A site that mixes charged side chains with hydrophobic ones and backbone polar groups poses a chemical problem: a binder must cover the greasy parts while replacing the hydrogen bonds to water that it displaces. Here the site lay on a chitin binding domain protein from Enterobacterales, and the binder was an antibody Fv. All structures and binding changes came from computational prediction and scoring, with nothing measured at the bench.

Target: MELNTGKQSFTWTLTAAHKTERWRFFITKKDWDPSKKLTRAQFDLDKPICDQDGKGEVPANSITIKDCTIPSDYKGYHVILGVWDIADTGNAFYQVIDTDIK

Starting antibody: VH: EVQLVESGGGVVQPGRSLRLSCAASGFKFKVFEMHWVRQAPGKGLEWVAVIREGSDKAYYADSVKGRFTISRDNSKSTLYLQMNNLRAEDTAVYYCARDEGFNLSSPRQNGGEFDYWGQGTLVTVSS VL: QSVLTQPPSVSAAPGQKVTISCSGSSSNIGAGGVSWYQQLPGTAPKLLIYDNNPASSGIPDRFSGSKSGTSATLGITGLQTGDEADYYCGTQDINGADVVFGGGTKLTVL

In silico complex, binder last:
């Protein structure tokens, strides 16, 4: 997927909807090593590119998270991590997106 | 190097309390989910509790709900387990474990890739 | 009662192959990743396999994992006496925060 730096939106397509705590997105570190295993250490997990309150609500089966920001100095191949935090169970669901950031 | 070191185990009477600590080093503690897992002598592994990284939310096995409290101090890279109203069935070696896992299947969920464990601390509850 | 079912024991001679099964449900193994742990006598558990992949480059190639439907399998080829241990599968339930383990399998190398 090709993306530009700056403002972005990401859409989740859900197979089952749950009461939602938060939607967060992260990008791999600027100096991440794509030849190594994709681990928590490869992401800036304390610096989300967006963080949307789910308000404990059950979302629609397709939900778009707006107002994400890819920093201007994050060019080239990166992985974006989407995190869907469930309000009442403590589960989180993850989705990864391979991107070429222009 | 990643290290996890549990402490605070001992022999206590039923109904009493203990607080376990797990000192973490060699990684950025605050961005990991941390778990307690216990093992009764001669028995299998039993998950006890988790504390999540981003929300500080905590979740417990039914067997310990209302009696145990997991917590963390990110400034000290330390995980805790406060165990109240201890019972004989709580007798076990208690391990802290780091959860590395992204469950990258679709739809994906966190969990259950415990890539580092401490050596454990023994809690014996006997009258 | 473990949520995940493993055989209580397996055995084979050195150099042979064994498999250890782990049976669960659509809400756990069927929905998420499966981990396998080795516990040598008197030691803490050690992660061997997550899903199909070794946990680290230090895990010998003779350890492998697979999953089909609601069951997972740990395979060990070229069995060595040092492989004698208890082996546990683990996974997280999609309906809760609970991490569940199998009851464990004792591997004996005869």
């Amino acid at each position: 997927m090709e993306l530009n730096t700056g403002k972005q939106s990401f859409t989740w397509t859900l197979t089952a909807a749950h009461k939602t705590e938060r939607w967060r997105f992260f990008i791999t570190k600027k100096d991440w090593d794509p030849s190594k295993k994709l681990t928590r250490a490869q992401f800036d997990l304390d610096k989300p590119i967006c963080d949307q309150d789910g308000k404990g609500e059950v979302p629609a089966n397709s939900i778009t998270i707006k107002d994400c920001t890819i920093p201007s100095d994050y060019k080239g191949y990166h992985v974006i991590l989407g995190v869907w935090d469930i309000a009442d169970t403590g589960n989180a669901f993850y989705q990864v997106i391979d991107t070429d950031i222009k | 190097e990643v290290q996890l070191v549990e402490s605070g185990g001992g022999v206590v009477q039923p109904g009493r309390s203990l607080r376990l600590s797990c000192a973490a080093s060699g990684f950025k503690f605050k961005v990991f989910e941390m778990h307690w897992v216990r093992q009764a002598p001669g028995k299998g592994l039993e998950w006890v509790a988790v504390i999540r990284e981003g929300s500080d939310k905590a979740y417990y096995a039914d067997s310990v709900k209302g009696r145990f409290t997991i917590s963390r101090d990110n400034s000290k890279s330390t995980l805790y387990l406060q165990m109240n109203n201890l019972r004989a069935e709580d007798t076990a070696v208690y391990y802290c474990a780091r959860d590395e896992g992204f469950n990258l299947s679709s739809p994906r969920q966190n969990g259950g890739e415990f890539d580092y464990w401490g050596q454990g601390t023994l809690v014996t509850v006997s009258s | 009662q473990s949520v995940l079912t493993q055989p209580p024991s397996v055995s084979a001679a050195p150099g042979q192959k064994v498999t250890i099964s782990c049976s669960g449900s659509s809400s756990n193994i069927g929905a998420g990743g499966v981990s396998w742990y080795q516990q040598l006598p008197g030691t803490a558990p050690k992660l061997l396999i997550y899903d199909n992949n070794p946990a680290s480059s230090g895990i010998p190639d003779r350890f492998s994992g697979s999953k089909s439907g609601t069951s997972a399998t740990l395979g060990i080829t070229g069995l060595q006496t040092g492989d004698e241990a208890d082996y546990y599968c683990g996974t997280q339930d999609i309906n809760g925060a609970d991490v569940v383990f199998g009851g464990g399998t004792k591997l004996t190398v005869l």

Numbering runs sequentially along each chain. Antibody residues are marked heavy or light, and all others belong to the target. At the start, heavy CDR-H1 and CDR-H3 met the short helix carrying Arg40, while CDR-H3 and light CDR-L3 lay against the strand from Gly90 to Tyr94. Each mutant was built on, and compared with, the best design so far: the baseline.

## Mutant 1

Heavy F32Y, heavy Q109I and light A97P together raised predicted affinity and became the baseline. Heavy Tyr32 rested against Arg40, as phenylalanine had. In CDR-H3, heavy Ile109 kept the contact with Phe93 and added Asn91, plausibly because a branched hydrocarbon suits that aromatic neighbourhood. Light Pro97 gave up a backbone hydrogen bond to Thr89, so the gain came despite a lost contact.

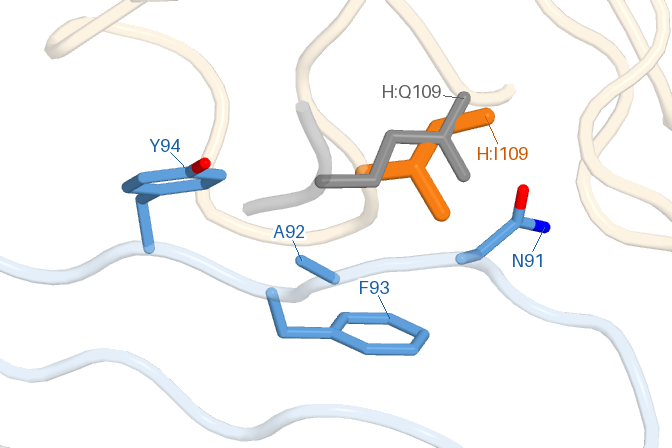
Heavy Q109I beside Asn91, Ala92, Phe93 and Tyr94, with the old side chain gray, the new one orange and target residues blue. These views use one predicted model apiece and draw its polar contacts as dashes; the discussion ignores those that don't recur across predictions.

## Mutant 2

With heavy R52Y, I109E and N110F, the antibody underperformed badly in silico. Heavy Arg52 had hydrogen-bonded to the Gly90 backbone, while heavy Ile109 and Asn110 had lined the same strand. No reliable binding mode emerged, so the new contacts could not be read.

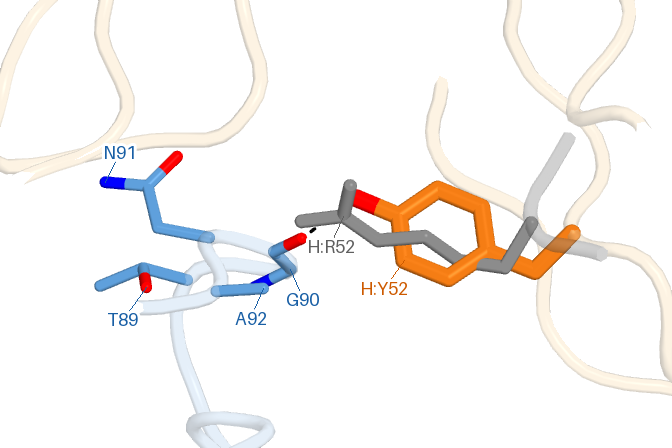
Heavy R52Y near Thr89, Gly90, Asn91 and Ala92.

## Mutant 3

Heavy R108F left predicted affinity essentially unchanged and was not kept. The CDR-H3 arginine had only grazed Phe93, and phenylalanine merely brushed Ala92, Phe93 and Tyr94. A nearby aromatic ring apparently offered little without close packing.

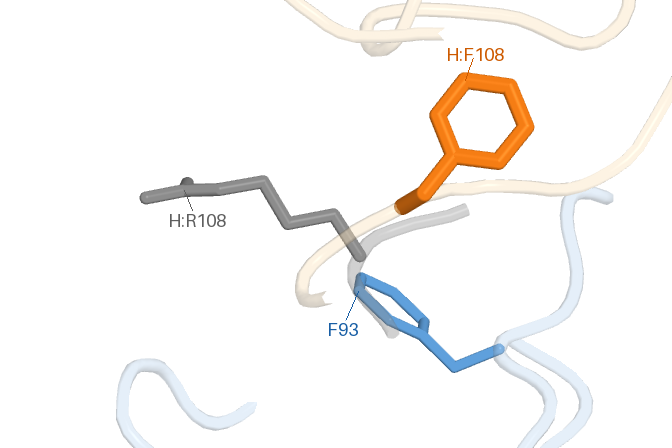
Heavy R108F near Phe93.

## Mutant 4

Light G96S was superior by the score and was carried forward. Both glycine and serine made a backbone hydrogen bond from CDR-L3 to Asn91. The gains appeared elsewhere: heavy Arg52 bonded to Asn91, and heavy Tyr59 settled against Thr89. Serine, being less flexible, may have steadied this junction of the chains.

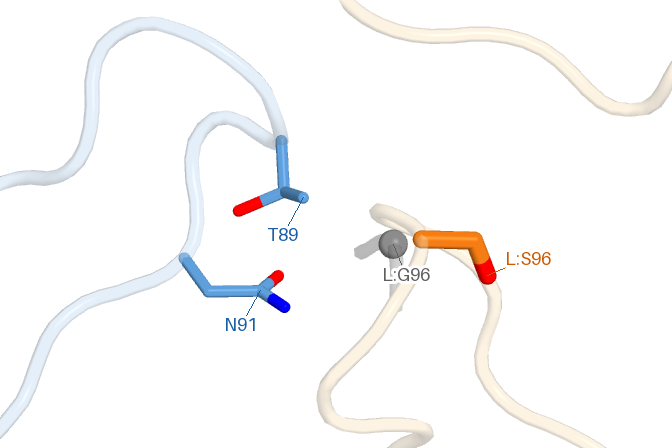
Light G96S beside Thr89 and Asn91.

## Mutant 5

Predicted affinity fell sharply with heavy E53L, heavy F102Y and light N95H. Heavy Phe102 had nestled among Leu38, Thr39, Arg40, Phe43, Leu81 and Tyr94; tyrosine retained only Arg40, Leu81 and Tyr94. Its hydroxyl may have been unwelcome in that largely hydrophobic pocket. Heavy Leu53 also lost the salt bridge to Arg24, while light His95 remained peripheral.

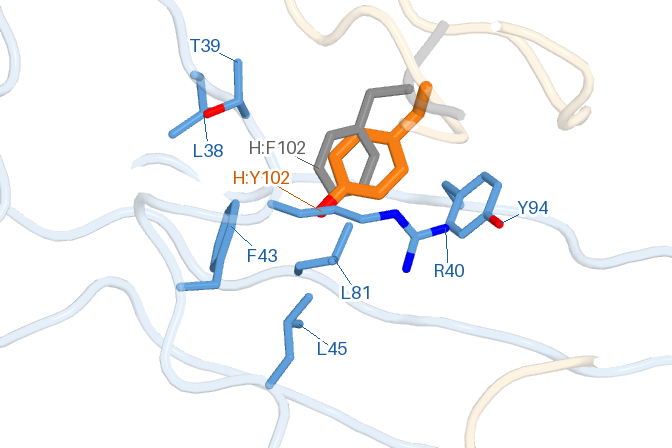
Heavy F102Y among Leu38, Thr39, Arg40, Phe43, Leu81 and Tyr94.

## Mutant 6

The single substitution heavy E100Q underperformed in silico. The CDR-H3 glutamate had lain against Thr39 and Arg40 and hydrogen-bonded with Arg40, including its backbone. Glutamine kept only the Thr39 contact, and heavy Asn110 lost its hold on the strand. With size nearly unchanged, the carboxylate was probably what mattered.

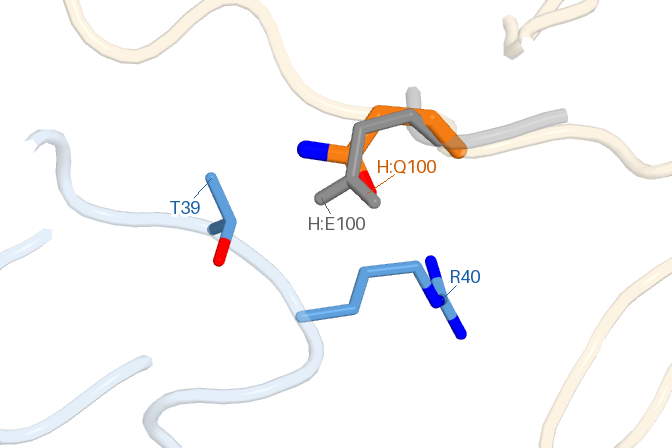
Heavy E100Q beside Thr39 and Arg40.

## Mutant 7

Two reversions, heavy I109Q and light S96G, proved inferior by the score. Glutamine only skimmed Asn91 and Phe93, where isoleucine had packed. Light Gly96 kept its backbone bond, but heavy Arg52 and light Asp93 lost their bonds to Asn91, again suggesting that the serine supported its neighbours.

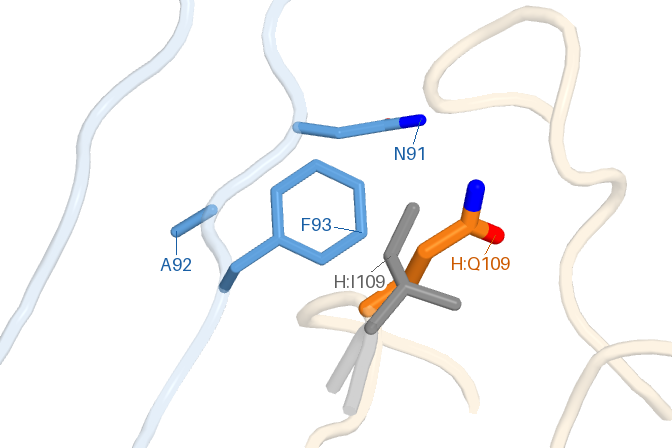
Heavy I109Q near Asn91, Ala92 and Phe93.

## Mutant 8

Heavy N110D lowered predicted affinity. Aspartate still touched Tyr94 but lost asparagine's main-chain hydrogen bond with Ala92. A charge is costly to strip of water, which may have kept this part of CDR-H3 from seating against the strand.

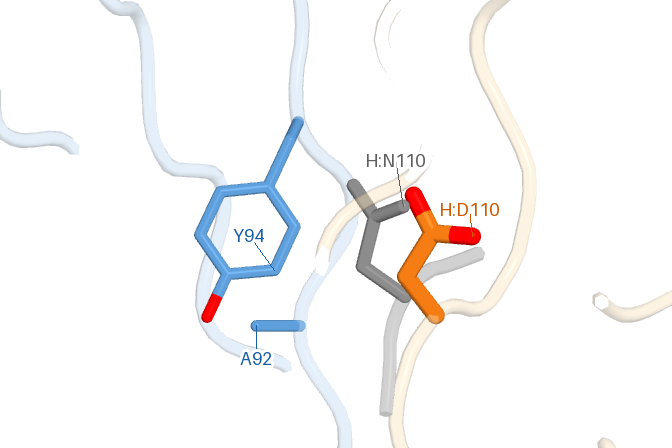
Heavy N110D beside Ala92 and Tyr94.

## Mutant 9

Heavy R108D scored about level with the baseline, which stayed in place. Arginine had made only glancing contact with Ala92, Phe93 and Tyr94, and aspartate with Phe93 alone. Since even charge reversal was tolerated, this side chain seemed to contribute little.

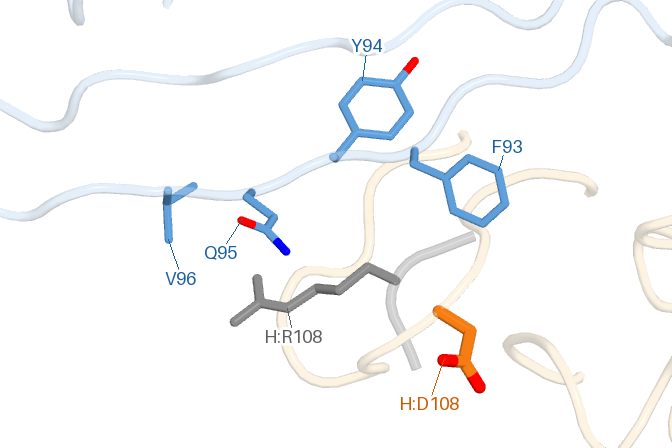
Heavy R108D near Phe93, Tyr94, Gln95 and Val96.

## Mutant 10

The combination of heavy G101N, I109L and N110S was inferior by the score. Heavy Leu109 and Ser110 preserved their predecessors' contacts, and heavy Asn101 hardly reached Arg40 and Tyr94. Heavy Lys28 lost its packing against Asp46, but the contacts did not clearly explain the decline.

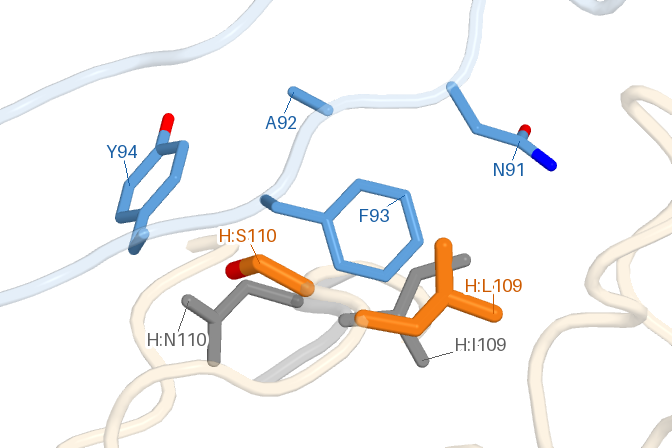
Heavy I109L and N110S along Asn91, Ala92, Phe93 and Tyr94.

## Mutant 11

Reverting heavy Y32F, heavy I109Q and light S96G together gave much lower predicted affinity. Heavy Gln109 no longer packed against Phe93, and light Gly96 lost the bond to Asn91. This differed from mutant 7 only at heavy position 32, so the steeper fall suggested that tyrosine helped there. Both rings lay against Arg40, leaving the reason unclear.

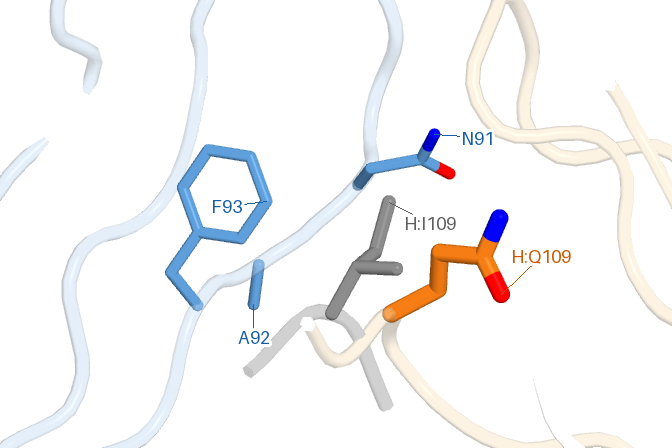
Heavy I109Q near Asn91, Ala92 and Phe93.

## Mutant 12

Heavy R108G with N110M outperformed the baseline in silico and replaced it. Heavy Gly108 made a main-chain hydrogen bond with Tyr94, perhaps because glycine allows conformations that other residues resist. Heavy Met110 kept the Ala92 backbone bond and the Tyr94 contact, and its flexible, nonpolar side chain also packed against Val83 and Ala92. Backbone bonds from heavy Asn103 to Tyr94 and heavy Asp99 to Arg40 appeared too. Neither substitution was tested alone.

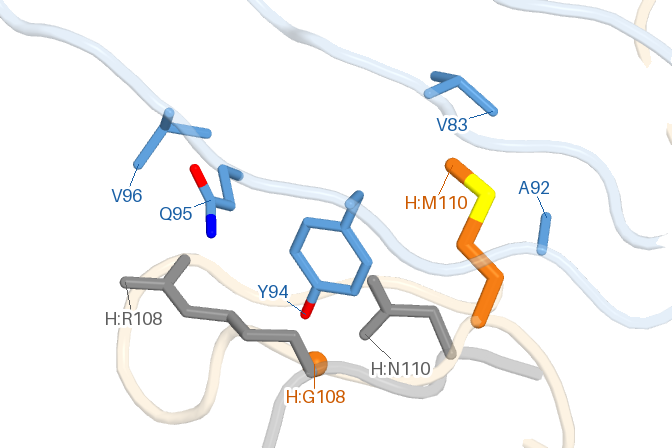
Heavy N110M and R108G beside Val83, Ala92, Tyr94, Gln95 and Val96.

## Mutant 13

Heavy F102L, G112V and E113R made the antibody far inferior by the score. Leucine touched Arg40, Leu81 and Tyr94 but missed Thr39 and Phe43, which the ring had reached. Heavy Arg113 replaced a salt bridge to Lys37 with a nearby like charge. Either could have hurt, as could heavy Val112, although it made no lasting contact.

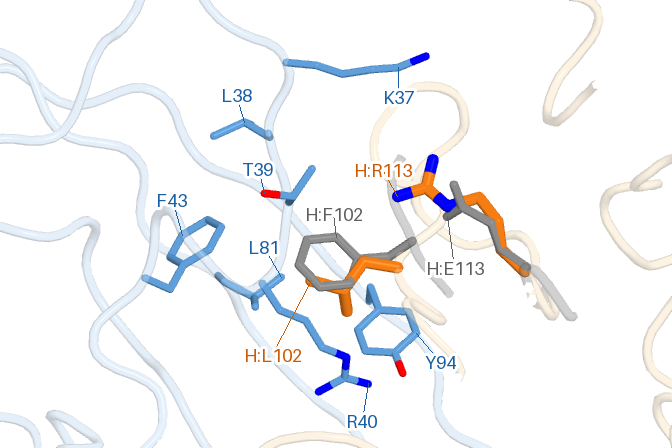
Heavy F102L and E113R with Lys37, Thr39, Arg40, Phe43, Leu81 and Tyr94.

## Mutant 14

Predicted affinity dropped with heavy E53P, heavy N103D and light G32L. Proline removed the Arg24 salt bridge, heavy Asp103 kept the backbone bond to Tyr94, and light position 32 stayed clear of the target. Contacts with Thr89, Gly90 and Asn91 were lost elsewhere, hinting at an indirect effect.

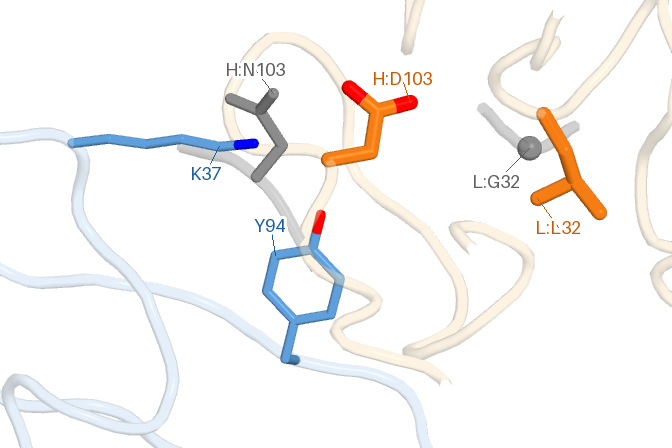
Heavy N103D and light G32L, shown with Lys37 and Tyr94.

## Mutant 15

Heavy Y32I paired with light D93P underperformed severely in silico, and the model could not place the antibody with confidence. Isoleucine removed the ring that had covered Arg40. Proline, which lacks an amide hydrogen and restricts the backbone, may have disrupted the CDR-L3 bond to Asn91.

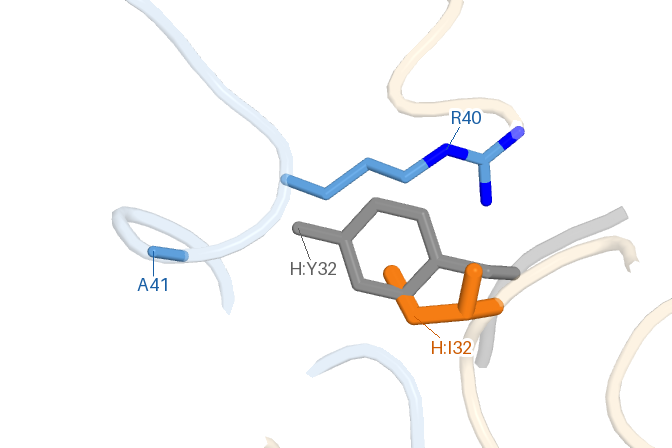
Heavy Y32I near Arg40 and Ala41.

## Mutant 16

On its own, heavy E53P made no appreciable difference to predicted affinity and was not adopted. The CDR-H2 salt bridge to Arg24 disappeared, while one from heavy Glu33 to Arg40 formed and may have compensated. The decline in mutant 14 therefore probably involved its other substitutions.

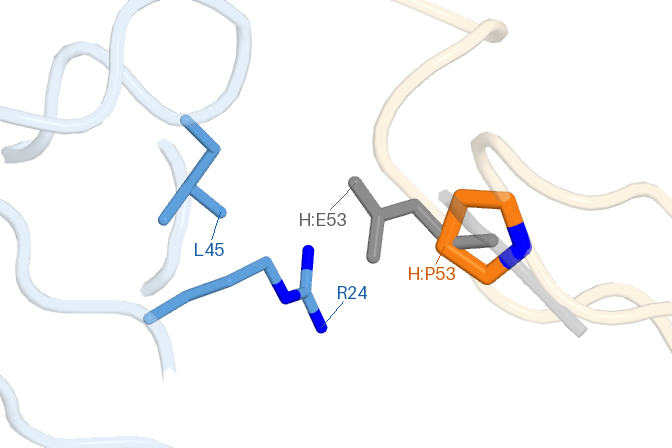
Heavy E53P near Arg24 and Leu45.

## Mutant 17

For heavy N103D with G111Q, predicted affinity was far lower. This time heavy Asp103 lost the Tyr94 bond, and heavy Gln111, like the glycine before it, had no stable contact. Heavy Asp99 let go of Arg40 and heavy Ile109 of Asn91, suggesting a distorted CDR-H3.

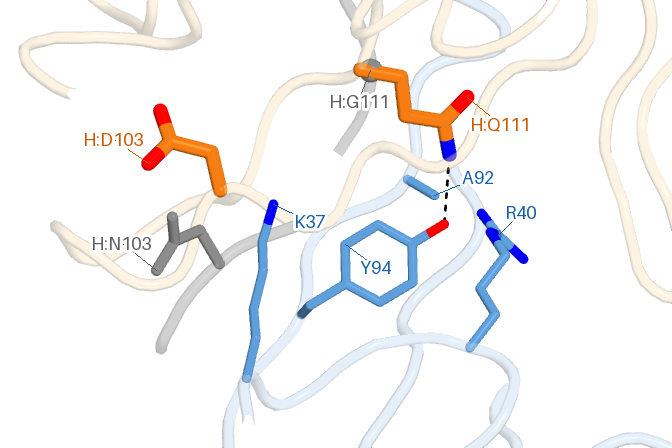
Heavy N103D and G111Q with Lys37, Arg40, Ala92 and Tyr94.

## What this target wants

The best design was mutant 12, carrying heavy F32Y, R108G, Q109I and N110M with light G96S and A97P. Its predicted affinity was far higher than the starting antibody's, although the modelled interface earned only moderate confidence.

Final antibody: VH: EVQLVESGGGVVQPGRSLRLSCAASGFKFKVYEMHWVRQAPGKGLEWVAVIREGSDKAYYADSVKGRFTISRDNSKSTLYLQMNNLRAEDTAVYYCARDEGFNLSSPGIMGGEFDYWGQGTLVTVSS VL: QSVLTQPPSVSAAPGQKVTISCSGSSSNIGAGGVSWYQQLPGTAPKLLIYDNNPASSGIPDRFSGSKSGTSATLGITGLQTGDEADYYCGTQDINSPDVVFGGGTKLTVL

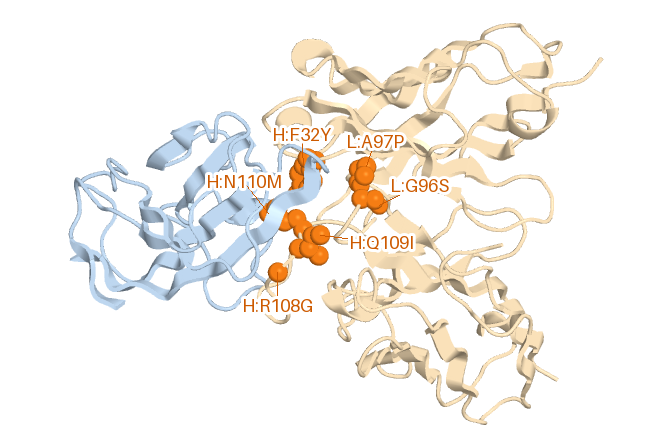
The final complex, with the target pale blue, the antibody pale orange and the side chains changed from the start as orange spheres.

Around Arg40, the predictions favored glutamate at heavy 100, tyrosine at heavy 32, and phenylalanine at heavy 102 reaching Phe43 and Leu81. Along the strand, they favored backbone pairing backed by nonpolar packing: glycine, isoleucine and methionine at heavy 108 to 110. Serine at light 96 appeared to support the bonds around Asn91, including that from heavy Arg52. At the rim, heavy Glu113 complemented Lys37, whereas the bridge to Arg24 was dispensable.

The predictions argued against neutralizing heavy Glu100 or placing aspartate at heavy 110. Less certainly, since these substitutions came only in groups, they disfavored replacing heavy Phe102, Asn103 or the glycines at heavy 101, 111 and 112, putting proline at light 93, or setting a positive charge opposite Lys37.